# Nanobody design against an Actinomycetes isochorismatase family protein

This site on an isochorismatase family protein from an Actinomycetes bacterium mixes acidic side chains with small nonpolar patches across helices and loops. A binder must cover the nonpolar surface while replacing the water that nearby carboxylates lose. All structures and outcomes here are computational, predicted by a model rather than measured in an assay.

Target: MAMDVGPFLDPSTTAVLVVETQAKLLDPVNPRIPGLAKSAEDIDLVGHIATLNHAARDAGVQIIFINNSWRAHGIGRPTNDLIRGRASGGEWSGGLGPVAPGLDPQPQDLIIERELGLTSFASSPLDNYLRNLGIKSLVITGMSANLAVLGTTIEATNAGYKSTVLSDCIAGDPPEYVPYLLKYTIRNIALVTTSDVVIDHWKSIT

Starting nanobody: QVQLQESGGGLVQAGGSLRLSCAASGNISPDISRGWYRQAPGKEREFVAAIGSLGRTFYADSVKGRFTISRDNAKNTVYLQMNSLKPEDTAVYYCASLSGYYWGQGTQVTVSS

Predicted starting complex, target first:
């Protein structure tokens, strides 16, 4: 079914979310999740998101980075041993580090440093910012497709946002899982398309 | 193991031109997005230009219209053509993957007034 993407992509009411696309997850030497780091590099995740963000800024679309930024001293860390144990095995100070350098945050971009949870809305001011900005639709990118992207998409749906997920702007582990996640789960709650379609749409109306 | 090697830097008078090259070797696809960054003495490293995997290019405002990024996938090489150079373009120029984890050693560009 050919769907009019306009209601999902209006620059004045759309934001791009860049979820956890941070330097320590992409570390080629000691990545937190080695399969995820390799999957992101293999699909050129950062390159695709950077290209999208450049077009978004040209069209006046708000970009919001949502970073995992664990507290340096560990206060408030989760009681879930699966999450805490992974945290215990690696570098913890400042969470997963800055946004990947190639994404080149600009003064007009928002960066939300999330100290808790797995997803973008929980324990974060994201929803307040989105409502203050008059945002009604989201283009969701980043990693992991398995958890942070999926969970953020569900949260966005529950909060009443129209969501678009870009298949060439998300990475998961193993990479073979991502097409199934998109086909059987995400498409029930979001438009699924590619960065080129979104960029071409924004260029056609600006 | 990925290695990036810059070449083409040097001394040039204001208004002149240089072409930088970034050859990549190792386990990197020739289509992977790469970019150029620069760092002047006493300043933070800043973005200059990038070329995406689908060939889309983008530039820092300070270099738009003067610099052109391109690539030759057969040689796994990215180029930065720098025209109308200004003294403020003086810096060490680095080639990097846009993830930020593969960096060259840098090449010096000096623009004299």

Numbering runs sequentially along each chain, not by an antibody scheme. Every swap is in the binder.

Step 1. Ser33→Ile in CDR1 and Leu98→Phe in CDR3 replace a serine hydrogen-bonded to target Asp44 and a leucine that meets target Gly102 through packing and a backbone hydrogen bond. The variant is far inferior by the score, and the start remains the running best. The model finds no reliable placement. Losing the hydroxyl or adding bulk could each be responsible.

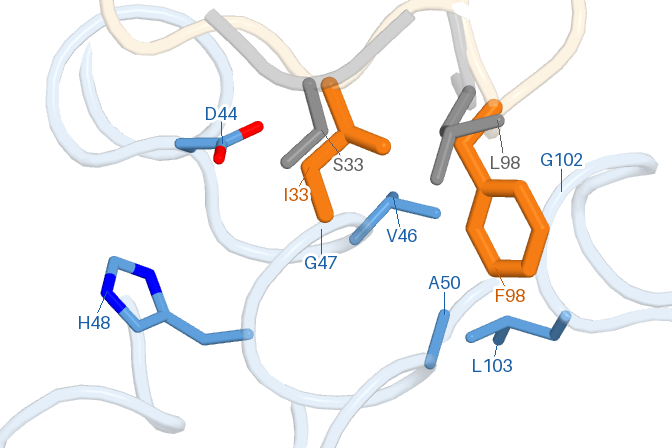
Ser33→Ile and Leu98→Phe near target Asp44 and Gly102, with old side chains gray, new ones orange and target residues blue. These views use one predicted model apiece and draw its polar contacts as dashes; some don't hold up in repeat predictions, and the text doesn't count them.

Step 2. Arg56→Tyr changes a CDR2 residue that touches target Thr51 and Ile199, forms salt bridges with Asp196 and Asp200, and lies near Lys203. The modelled interaction gets stronger, and the swap is carried forward. Tyr56 rests against target Thr51, while binder Ser99 gains contact with target Leu26. Exposed salt bridges may be worth little here, especially with a like charge nearby.

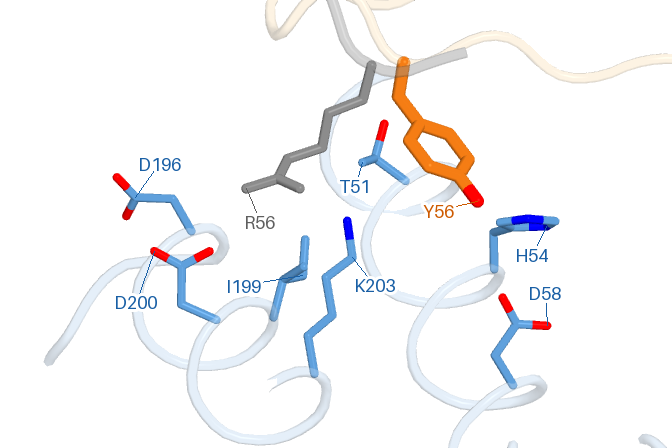
Arg56→Tyr with target Thr51, Asp196, Asp200 and Lys203.

Step 3. Tyr56→Leu comes with Ser97→Lys and Gly100→Phe in CDR3. On the target, the tyrosine touches Thr51, the serine hydrogen-bonds to Glu41, and the glycine grazes Pro28 and Pro101. The set is computed to be highly unfavorable and is dropped. No dependable complex emerges. Lysine could in principle pair with the glutamate, but may not fit where serine does, and the other swaps may share the blame.

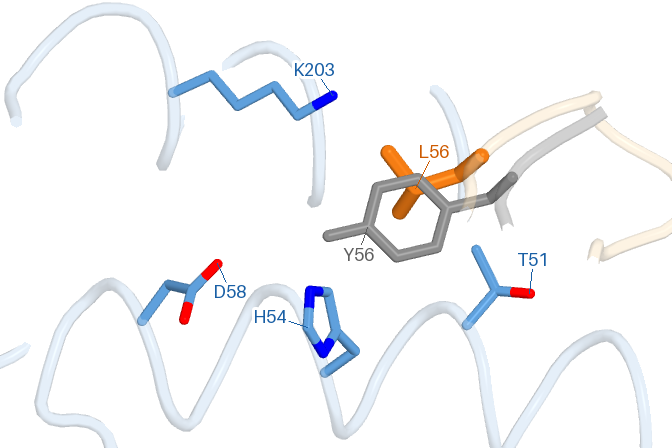
Tyr56→Leu beside target Thr51 and His54.

Step 4. Phe58→Asn removes a CDR2 ring lying on target Ala50, Thr51 and His54, while Leu98→Trp enlarges the residue against target Val46 and Gly102. By the score, this falls far below the running best. The binder cannot be placed with confidence, plausibly because one patch loses its cover or the other becomes crowded.

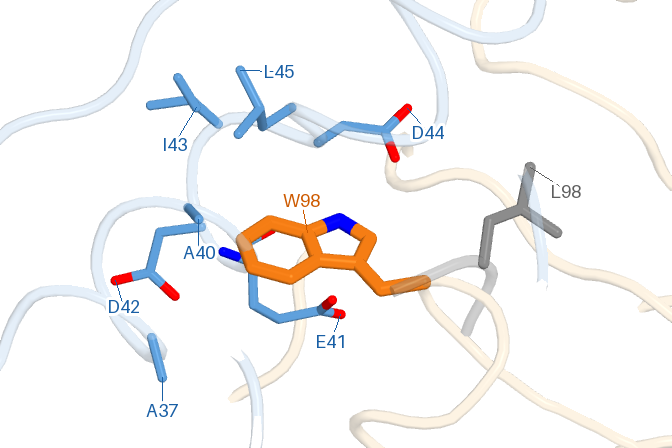
Leu98→Trp near target Ala40, Glu41 and Asp44.

Step 5. Tyr56→Phe and Tyr102→Phe remove the hydroxyls from rings touching target Thr51 and Glu41, respectively. The modelled interaction gets much weaker, so both tyrosines stay. The binder shifts: Phe56 lies against target Asp196, Ile199, Asp200 and Lys203, and Phe102 in CDR3 has no stable partner. Despite some new packing, hydrogen bonds from binder Tyr37 to target Gly102 and binder Ser53 to target Asp44 disappear. At least one hydroxyl probably helps set the orientation.

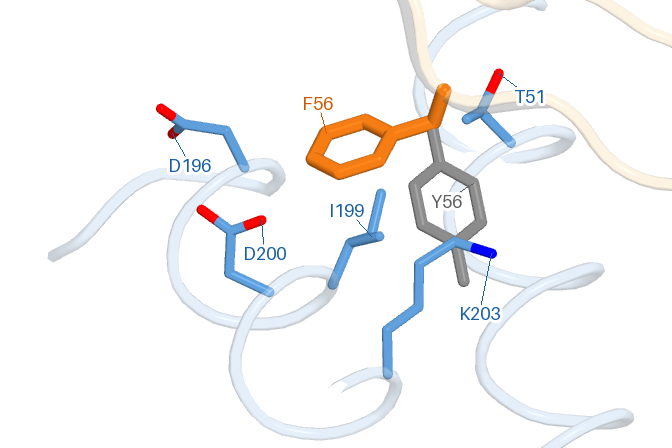
Tyr56→Phe with target Thr51, Asp196, Ile199 and Lys203.

Step 6. Asp31→Phe and Leu54→Phe alter residues that only brush the target, the first at Asp44 and the second at Thr51 and Asp196. With them, Tyr101→Glu replaces a CDR3 ring against target Pro28, Ala37, Lys38 and Glu41. The combination scores as far inferior and is discarded. There is no trustworthy pose to inspect, though trading a broad ring for a negative charge beside target Glu41 is a likely cost.

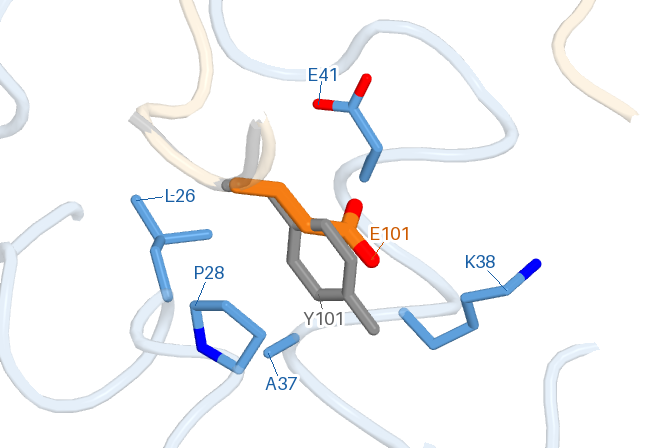
Tyr101→Glu among target Pro28, Ala37, Lys38 and Glu41.

Step 7. Gly52→Thr adds a side chain at a CDR2 position with no lasting target contact. The score is essentially unchanged, and the running best keeps glycine. Thr52 hydrogen-bonds to target Thr51, but binder Ser53 loses its bond to target His48, so gain and loss may cancel.

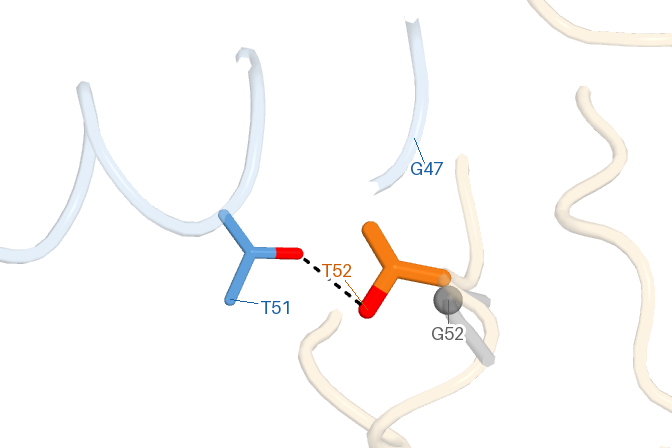
Gly52→Thr beside target Gly47 and Thr51.

Step 8. Ile32→Asp, Leu54→Met and Phe58→Trp are made together. On the target, the CDR1 isoleucine leans on Asp44, the leucine skims Thr51 and Asp196, and the phenylalanine covers Ala50, Thr51 and His54. The result is computed to be very unfavorable and is not kept. The model settles on no clear binding mode. Repulsion between aspartates is one possible cause, and an oversized ring is another.

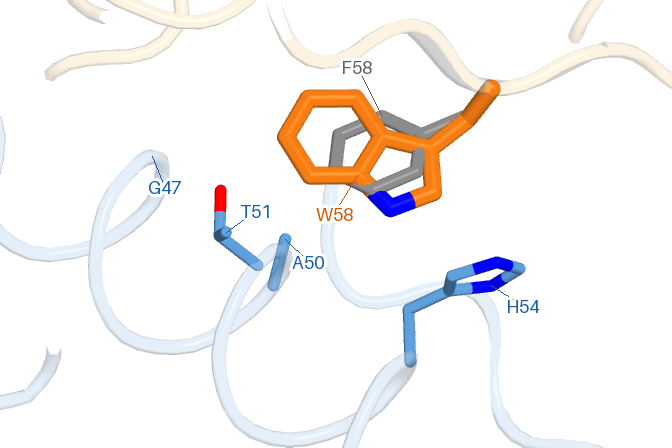
Phe58→Trp near target Ala50, Thr51 and His54.

Step 9. Ile32→Asn changes the same neighbor of target Asp44, and Gly55→Asp changes a CDR2 residue without a steady partner. This pair is superior by the score and joins the running best. Asn32 still touches target Asp44 and adds a hydrogen bond to the backbone of Glu41, while binder Asp55 makes no stable contact. Binder Ser53 moves its hydrogen bonding from target Asp44 and His48 to Thr51. A neutral amide plausibly suits this acidic edge, although neither swap is tested alone.

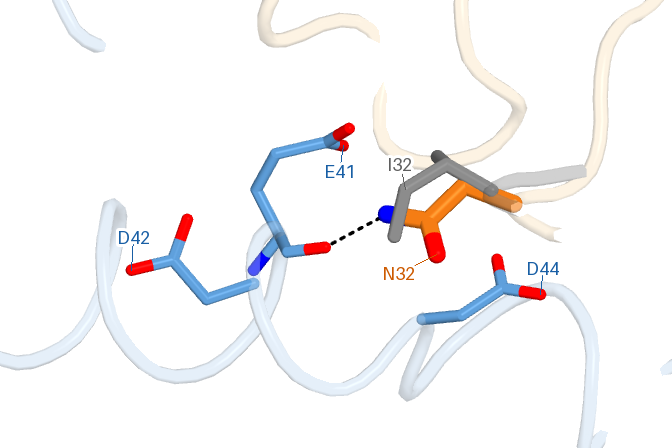
Ile32→Asn with target Glu41, Asp42 and Asp44.

Step 10. Tyr56→Asn and Leu98→Gln put amides in place of a ring on target Thr51 and His54 and a leucine on target Val46 and Gly102. The modelled interaction weakens sharply, leaving the running best as it is. No convincing pose results, perhaps because amides are costlier to bury and cannot replace the lost packing.

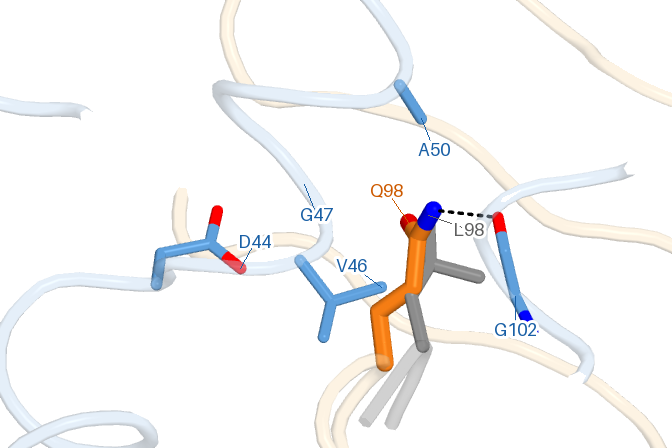
Leu98→Gln near target Val46 and Gly102.

Step 11. Gly52→Thr returns alongside Leu54→Gly and Phe58→Tyr. On the target, the original glycine just reaches Thr51, the leucine touches Asp196, and the phenylalanine covers Ala50, Thr51 and His54. The trio is computed to be favorable and becomes the running best. Thr52 hydrogen-bonds to target Thr51, and Gly54 has no steady contact. Tyr58 lies against target Ala50 and Asp104 and hydrogen-bonds to the Gly102 backbone, which binder Tyr37 releases. Binder Tyr56 gains a hydrogen bond to target His54, framework Phe47 gains packing against target Pro101 and Gly102, and binder Ser53 gives up some contacts. Since Thr52 alone makes little difference in step 7, the benefit may come from the other swaps or from CDR2 resettling as a whole.

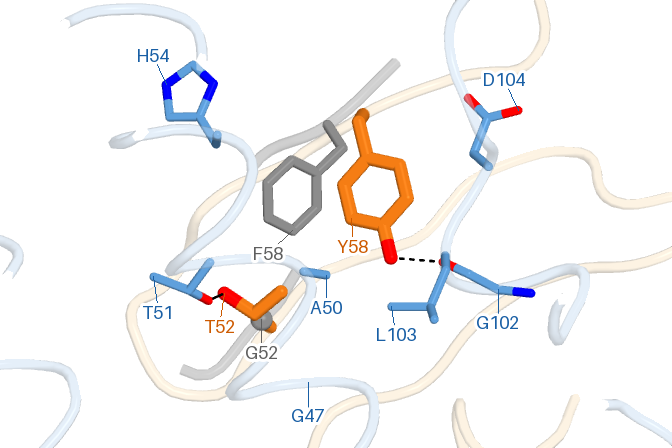
Phe58→Tyr and Gly52→Thr with target Ala50, Thr51, Gly102 and Asp104.

Step 12. Tyr56→Gln replaces the ring that both rests on and hydrogen-bonds to target His54. The variant is inferior by the score, so tyrosine stays. Gln56 only grazes target Thr51. Binder Thr52 and Tyr58 lose their hydrogen bonds to the target, and Tyr58 also leaves target Ala50, suggesting that Tyr56 steadies its neighbors.

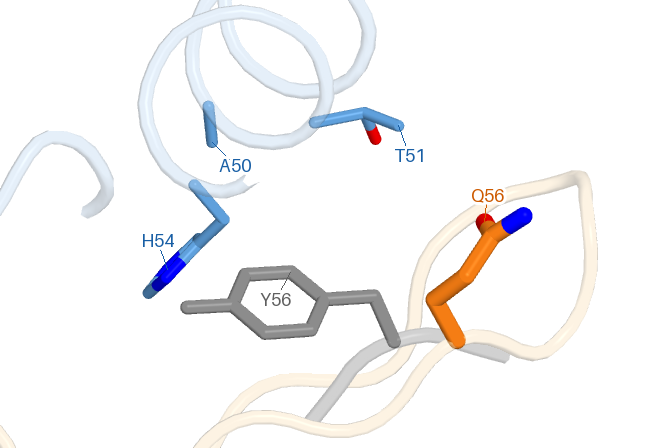
Tyr56→Gln beside target Ala50, Thr51 and His54.

Step 13. Ser33→Lys, Ser99→Met and Tyr102→Arg bring in long, flexible side chains. Beforehand, Ser33 hydrogen-bonds to target Asp44, Ser99 bonds to target Glu41 and touches Val46, and Tyr102 lies against target Glu41. The computed effect is strongly unfavorable, and none is kept. The binder's position becomes uncertain. Complementary charge apparently cannot make up for the lost hydroxyls or the added bulk.

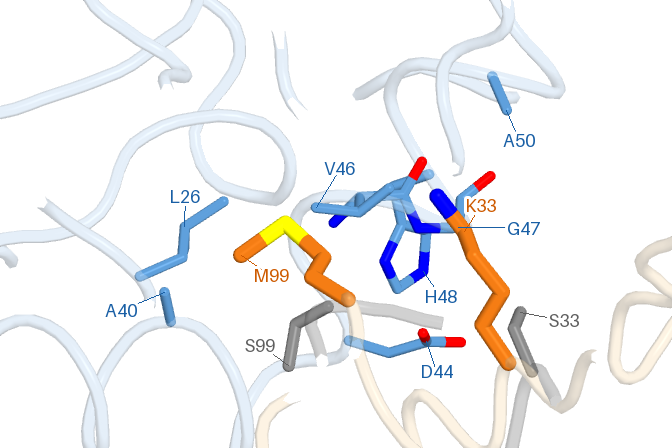
Ser99→Met and Ser33→Lys near target Leu26, Asp44 and Val46.

Step 14. Asn32→Tyr and Ser99→Gly alter two hydrogen-bond partners of target Glu41, with the serine also touching Val46. The modelled interaction gets weaker, and the running best stands. Tyr32 makes only glancing contact with target Glu41 and Asp44, as does Gly99 with target Leu26 and Val46. The missing hydrogen bonds probably explain the decline.

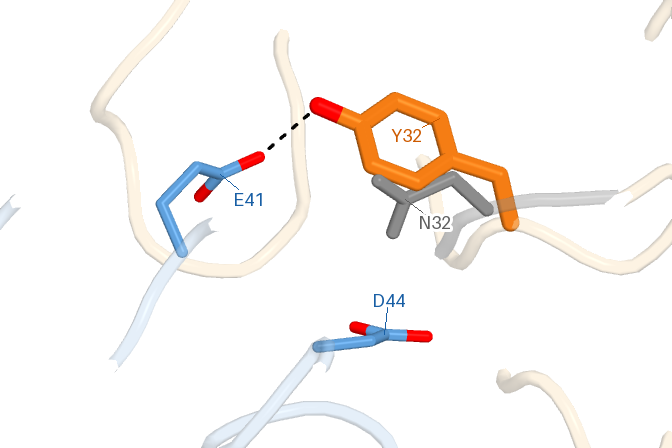
Asn32→Tyr beside target Glu41 and Asp44.

Step 15. Leu98→Ala shortens the side chain on target Val46 and Gly102, and Ser99→Pro replaces the serine contacting target Glu41 and Val46. The pair is far inferior by the score and is set aside. No reliable complex is predicted. Lost packing, a lost hydroxyl or proline's constraint on CDR3 could each contribute.

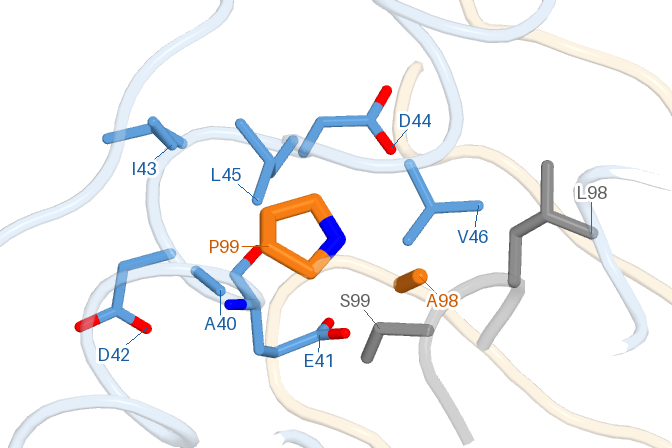
Ser99→Pro and Leu98→Ala near target Glu41, Asp44 and Val46.

The overall best is the step 11 design, carrying Ile32→Asn, Gly52→Thr, Leu54→Gly, Gly55→Asp, Arg56→Tyr and Phe58→Tyr. It is far superior to the start by the score, and its interface is predicted with confidence.

Final nanobody: QVQLQESGGGLVQAGGSLRLSCAASGNISPDNSRGWYRQAPGKEREFVAAITSGDYTYYADSVKGRFTISRDNAKNTVYLQMNSLKPEDTAVYYCASLSGYYWGQGTQVTVSS

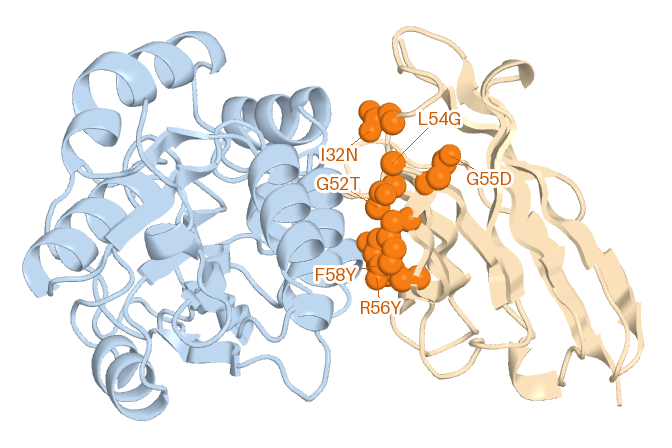
The final complex, with the target pale blue, the binder pale orange and side chains that differ from the start as orange spheres.

For this target, the predictions favor small, neutral hydrogen-bonding residues at the acidic edge: binder Asn32, Ser97 and Ser99 for target Glu41, and binder Ser33 for target Asp44. They favor keeping the medium-sized, nonpolar Leu98 against target Val46 and Gly102, with binder Phe47, Tyr101 and Tyr102 supplying aromatic cover. In CDR2, the preferred arrangement has Thr52 bonding to target Thr51, while Tyr56 and Tyr58 combine ring packing with hydrogen bonds to target His54 and the Gly102 backbone.

The predictions argue against lysines in place of the contacting serines, acids facing target Glu41 or Asp44, changes to the size or polarity of binder Leu98, and replacing binder Tyr56. Only the last warning has support from single swaps; the others are inferred from combinations.